# Fitting a nanobody to a TnsA endonuclease domain

How does a binder cover greasy patches that lie among charged and polar groups? It must bury the hydrocarbon without leaving the neighbouring polar atoms cut off from both water and partners. That is the problem posed by this site on a TnsA endonuclease N-terminal domain-containing protein from Rhodobacterales.

Target sequence: MKDNLIYRGPEPSHATRVPARRSKGSLRGSMVAMLPGFGRPRIIHFESALEYAFLCLMLVREDVHYIREQPPAISYVGTDGRPARHVFDFLVTRTDGERVAVAIKPMQRALKLNFASELEAVSAAVSKSFADRVLLVTDQHIDRVAASEAARKLAWSRPSLVEVTA

Starting nanobody: QWQLVESGGGLVQAGGSLRLSCTASGFTLSTYAVGWYRQTAGNEREWVAFIGSSGNTNIADSVKGRFTISRDNAKNTVYLQMNSLKPEDTAVYYCAALNLRDLRYSWGQGTPVTVSS

Nothing here is measured; structures and outcomes alike are computed predictions. Residues are numbered sequentially along each chain, not by an antibody scheme.

At the start, the binder's CDR3 loop lies against target Leu135 and Val137, while binder Trp47 and Phe50 meet target Met107. Each mutant edits the running best, initially this starting nanobody, and is compared with it.

## The loops around target His141 and Val137

Q: Would A33R likely compromise the binder's hold on the target?

A: Yes, the predicted hold loosens. In CDR1, Ala33 rests against target His141, whereas the mutant has no reliable placement. A long, charged arginine may not fit where a methyl group does.

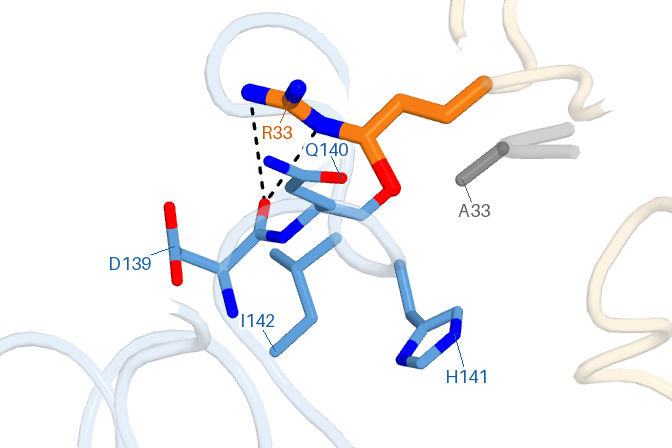
A33R near target Gln140 and His141, with the old side chain gray, the new one orange and target residues blue. In every panel, a dashed line is a polar contact in that particular model; the description keeps to bonds found in a majority of the models.

Q: How would L100Q change engagement with the target?

A: It weakens modelled engagement. Leu100 in CDR3 touches target Val137 and hydrogen-bonds through its backbone to target Arg61. The mutant's position is uncertain, but a polar amide is plausibly a poorer neighbour for valine.

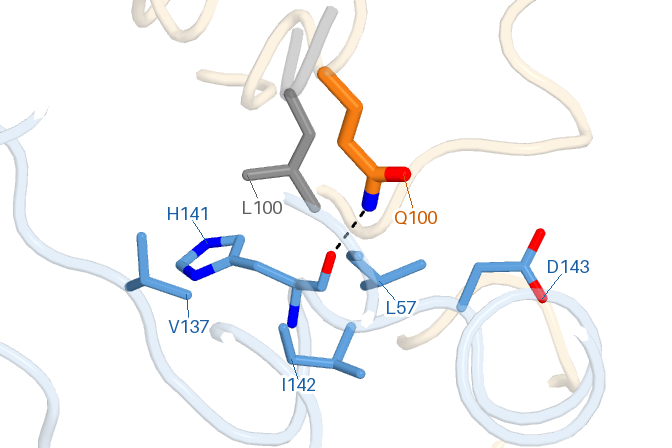
L100Q beside target Leu57, Val137 and Ile142.

Q: Does G52S/N56T/R101W raise binding?

A: No, it lowers predicted binding. In CDR2, Gly52 grazes target Gln140 and Asn56 hydrogen-bonds to it, while the backbone of CDR3's Arg101 bonds to target Arg61. No dependable complex emerges, and the blame cannot be divided among the edits.

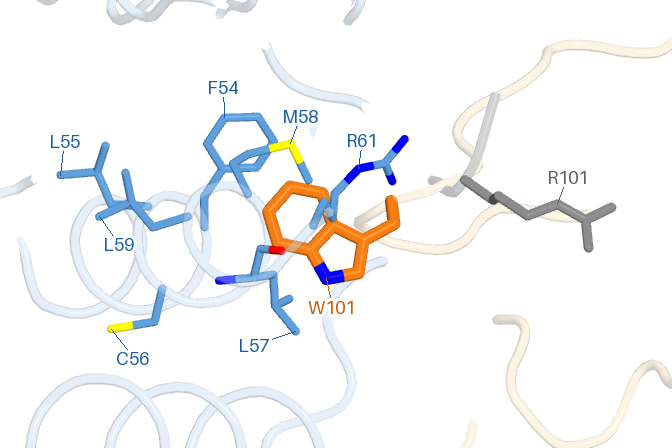
R101W, overlaid on the earlier pose, near target Phe54, Met58 and Arg61.

Q: F50Y/N56Y/Y105R: good idea or bad idea for binding?

A: Bad idea; computed binding drops, with no clear docking position. Besides Asn56, the edits replace binder Phe50, which covers target Met107, Gln140 and His141, and binder Tyr105, which lies on target Leu135 and bonds to the neighbouring Leu136 backbone. Added polarity at those two aromatic positions may contribute.

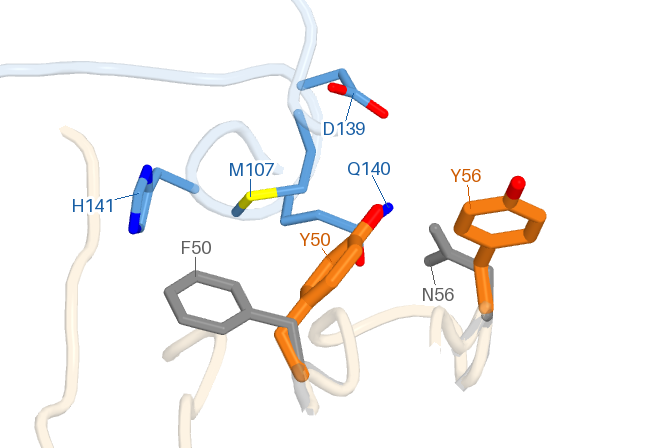
F50Y/N56Y, overlaid on the earlier pose, near target Met107, Gln140 and His141.

## The target's Met107 patch and the strands facing CDR3

Q: Would N58M likely compromise the hold?

A: Unlikely; the predicted hold tightens, and this becomes the running best. In CDR2, Asn58 only brushes target Met107, Gln108, Leu111 and Gln140, whereas methionine settles against them. Covering that partly greasy patch apparently outweighs the lost contact between binder Ala33 and target His141.

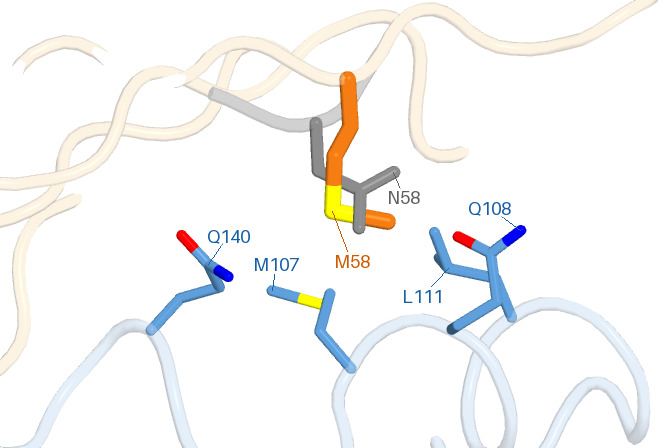
N58M among target Met107, Gln108, Leu111 and Gln140.

Q: How would D102N change engagement?

A: It weakens predicted engagement. The backbone of CDR3's Asp102 bonds to target Arg94 and Arg133; asparagine keeps only the latter bond. The negative charge may help position the loop between these arginines.

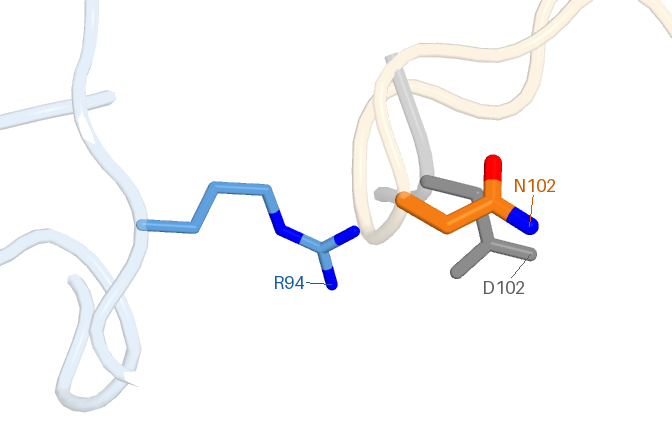
D102N beside target Arg94.

Q: Does L98F/L100K/L103A raise binding?

A: No, predicted binding falls sharply, leaving no trustworthy arrangement. These CDR3 leucines cover much hydrophobic surface: Leu98 meets target Leu135, Val137 and His141, Leu100 meets target Val137, and Leu103 meets target Phe54, Met58, Val100 and Leu135. Added bulk, added charge or lost packing could each matter.

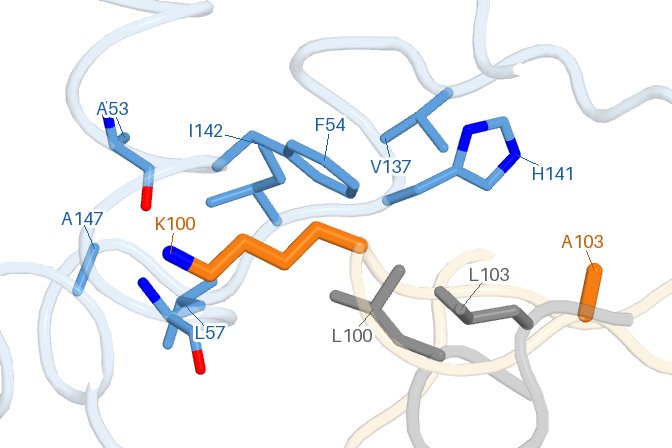
L100K/L103A, overlaid on the earlier pose, near target Phe54, Leu57 and Val137.

Q: M58E: good idea or bad idea?

A: Bad idea; expected binding drops steeply, and the binder cannot be placed with confidence. Glutamate probably pays heavily for shedding water where methionine lies against target Met107 and Leu111.

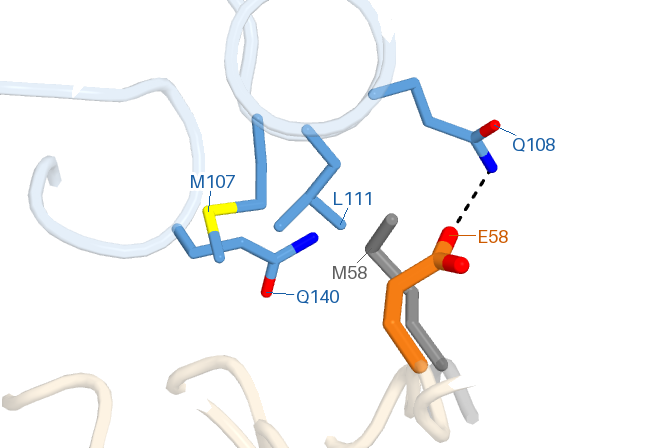
M58E among target Met107, Gln108, Leu111 and Gln140.

## From target Leu135 to Asp143, and across to Arg61

Q: Would S53K likely compromise the hold?

A: Unlikely; the modelled hold tightens, so Lys53 joins the running best. Ser53 in CDR2 has no lasting contact, but lysine reaches far enough to hydrogen-bond to the backbone of target Ile142. In the framework, Glu44 gains packing against target Ser117 and Glu120, and Arg45 gains a salt bridge to the latter.

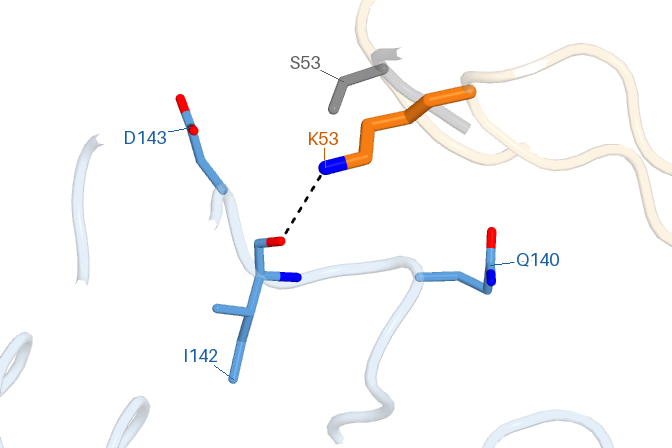
S53K near target Gln140, Ile142 and Asp143.

Q: How would L98Y change engagement?

A: It greatly weakens predicted engagement, and no convincing complex forms. Binder Leu98 nestles among target Leu135, Val137 and His141, a space that may be too tight for tyrosine's ring and hydroxyl.

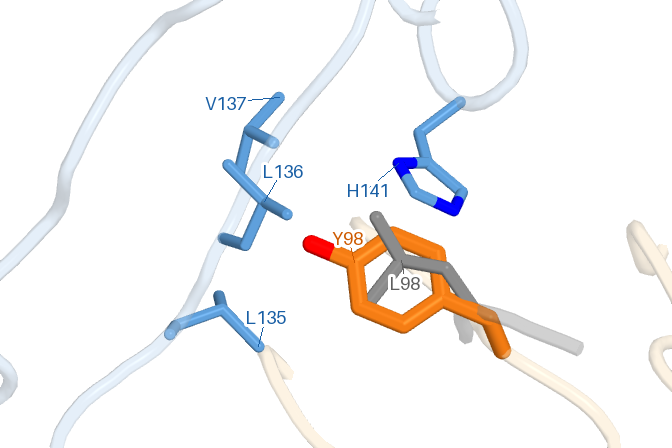
L98Y beside target Leu135, Val137 and His141.

Q: Does L98V raise binding?

A: No, it lowers computed binding. Valine keeps contact with target Leu135 and His141 but loses Val137, suggesting that it is too short. Binder Arg45 also loses its hydrogen bond and salt bridge to target Glu120.

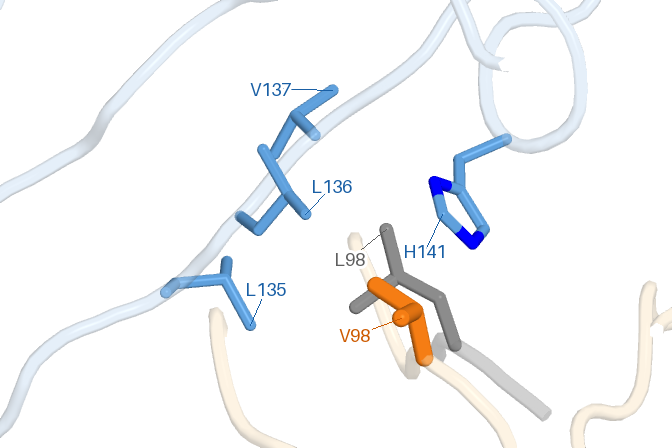
L98V beside target Leu135, Val137 and His141.

Q: A33V/N56Y/R101W: good idea or bad idea?

A: Bad idea; predicted binding drops sharply. Binder position 33 adds target Met107 and His141 to its Gln140 contact, Tyr56 trades a glancing touch on target Gln140 for Met107, and Trp101 keeps the backbone bond to target Arg61. These contacts do not explain the drop, though framework losses at target Ser117 and Glu120 may signal a shifted fit.

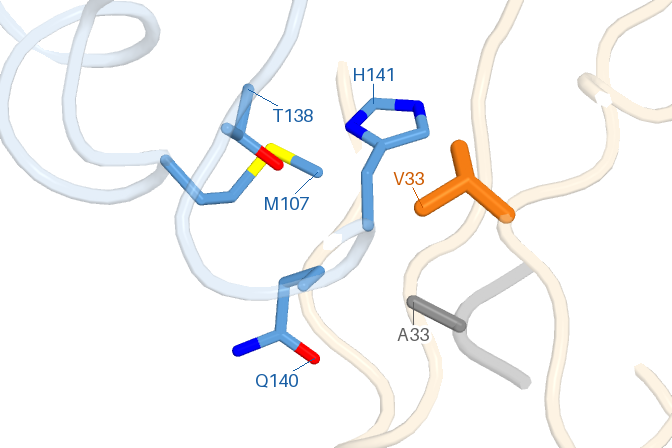
A33V near target Met107, Gln140 and His141.

Q: Would R101L likely compromise the hold?

A: Yes, the predicted hold suffers badly, and the binder's placement becomes uncertain. Arg101 bonds to target Arg61 through backbone atoms that leucine also has, so the contacts leave this unexplained.

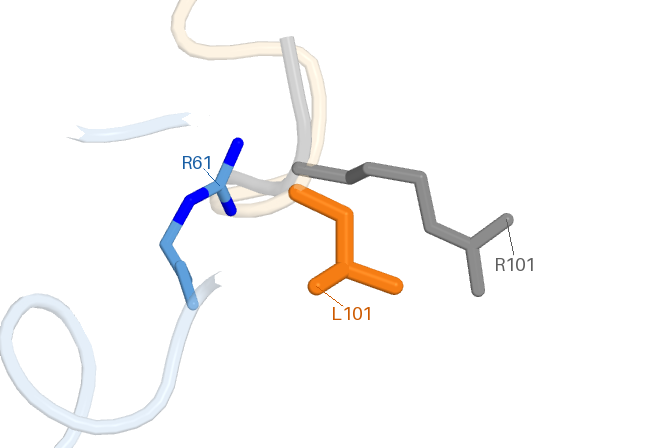
R101L beside target Arg61.

Q: How would K53R change engagement?

A: It weakens modelled engagement. Arginine gives up lysine's bond to the target Ile142 backbone for packing and a salt bridge with target Asp143. Both are positive, so side-chain shape seems to matter here.

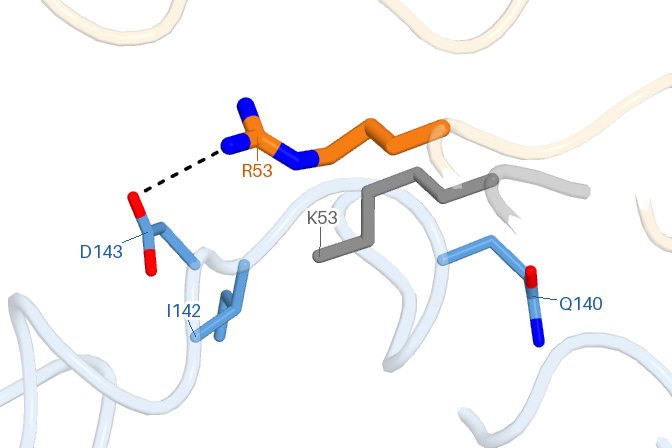
K53R near target Gln140, Ile142 and Asp143.

## CDR2 at target Leu111 and the CDR3 loop

Q: Does M58F/I59Y/R101G raise binding?

A: It does in the prediction, and all three edits enter the running best. Phe58 keeps methionine's contacts with target Met107, Gln108 and Leu111 and also reaches Gln140. Tyr59 skims target Leu111, where isoleucine has no steady contact, and Gly101 retains the backbone bond to target Arg61. Elsewhere, binder Glu44 gains target Ala121 and binder Phe50 gains target His141. This mutant alone cannot assign the credit.

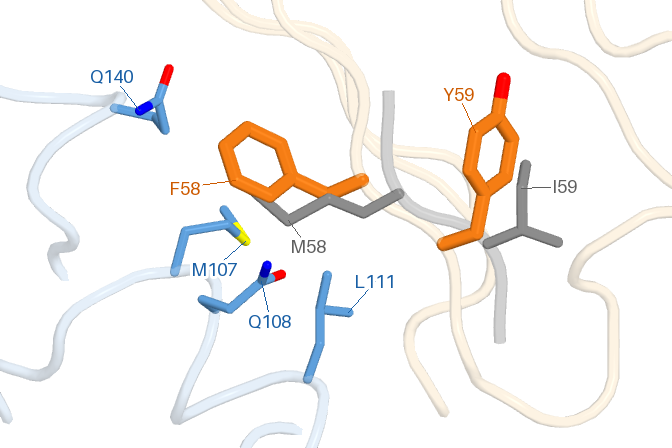
M58F/I59Y near target Met107, Gln108, Leu111 and Gln140.

Q: G101R: good idea or bad idea?

A: Neither, really; predicted binding holds about steady, and Gly101 stays. The backbone bond to target Arg61 persists, while binder Leu103 gains target Val100 and binder Leu100 loses target Val137. The preceding gain therefore probably comes from M58F, I59Y or both.

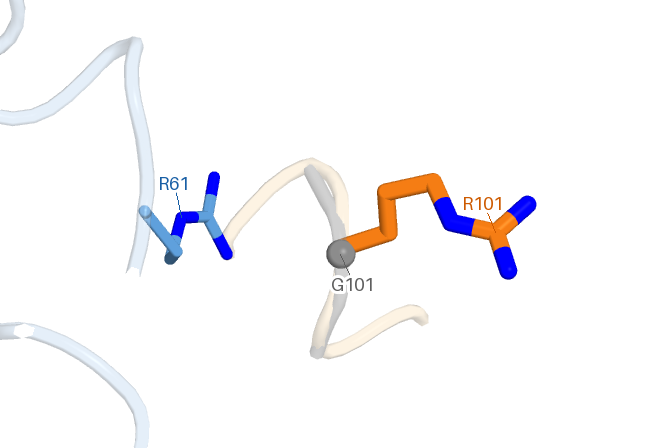
G101R beside target Arg61.

Q: Would A33F/F58S/L98F likely compromise the hold?

A: Yes, the computed hold weakens severely, with no credible docking. Rings replace binder Ala33, beside target Gln140, and binder Leu98, beside target Leu135 and His141, while serine removes the ring covering target Met107 and Leu111. Crowding and lost coverage may both contribute.

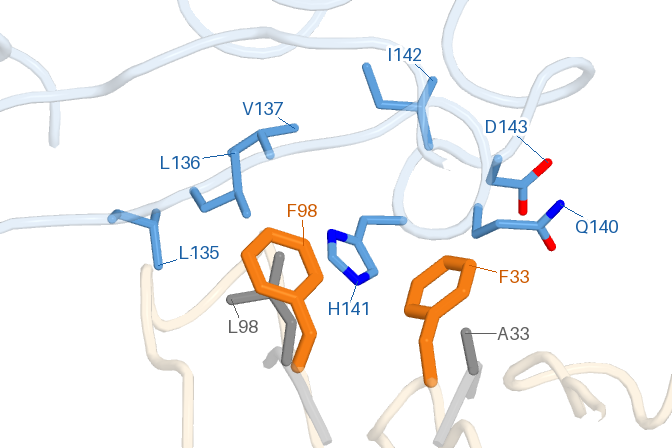
A33F/L98F near target Leu135, Val137, Gln140 and His141.

Q: How would F58T change engagement?

A: It greatly weakens predicted engagement. Threonine keeps target Leu111 but loses Met107, Gln108 and Gln140, so it appears too small for the patch. Binder Arg45 also lets go of target Glu120, and a new contact between binder Leu100 and target Ile142 does not compensate.

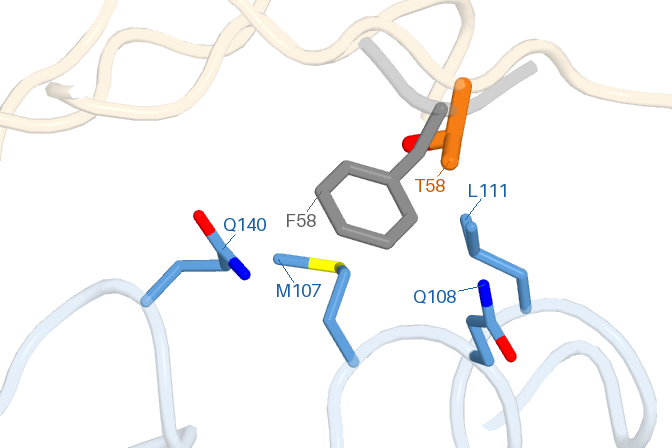
F58T among target Met107, Gln108, Leu111 and Gln140.

## The whole interface

The overall best carries S53K/N58F/I59Y/R101G. It is predicted to bind far better than the start, with a confidently modelled interface.

Its sequence: QWQLVESGGGLVQAGGSLRLSCTASGFTLSTYAVGWYRQTAGNEREWVAFIGKSGNTFYADSVKGRFTISRDNAKNTVYLQMNSLKPEDTAVYYCAALNLGDLRYSWGQGTPVTVSS

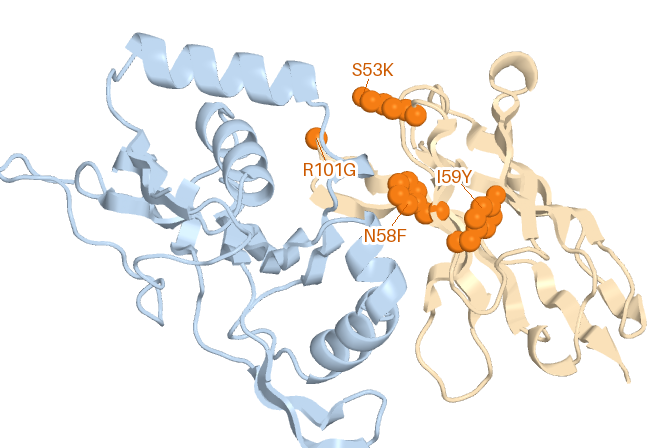
The whole final complex, with the target pale blue, the binder pale orange and side chains that differ from the start as orange spheres.

The predictions favor a large hydrophobic side chain at binder position 58, joining Trp47 and Phe50 around target Met107. At 53 they favor lysine, which in the best design forms a salt bridge with target Asp143. Framework Glu44 and Arg45 add contacts around target Glu120.

In CDR3 they favor leucine at 98 and 100 and aspartate at 102. Binder Leu103 and Tyr105 cover target Leu135, though neither is tested alone. Position 101 bonds through its backbone and accepts glycine or arginine.

They argue against small polar or acidic residues at 58, arginine at 33 or 53, tyrosine or valine at 98, glutamine at 100 and leucine at 101. Above all, they favor hydrophobic side chains sized to the patch they cover.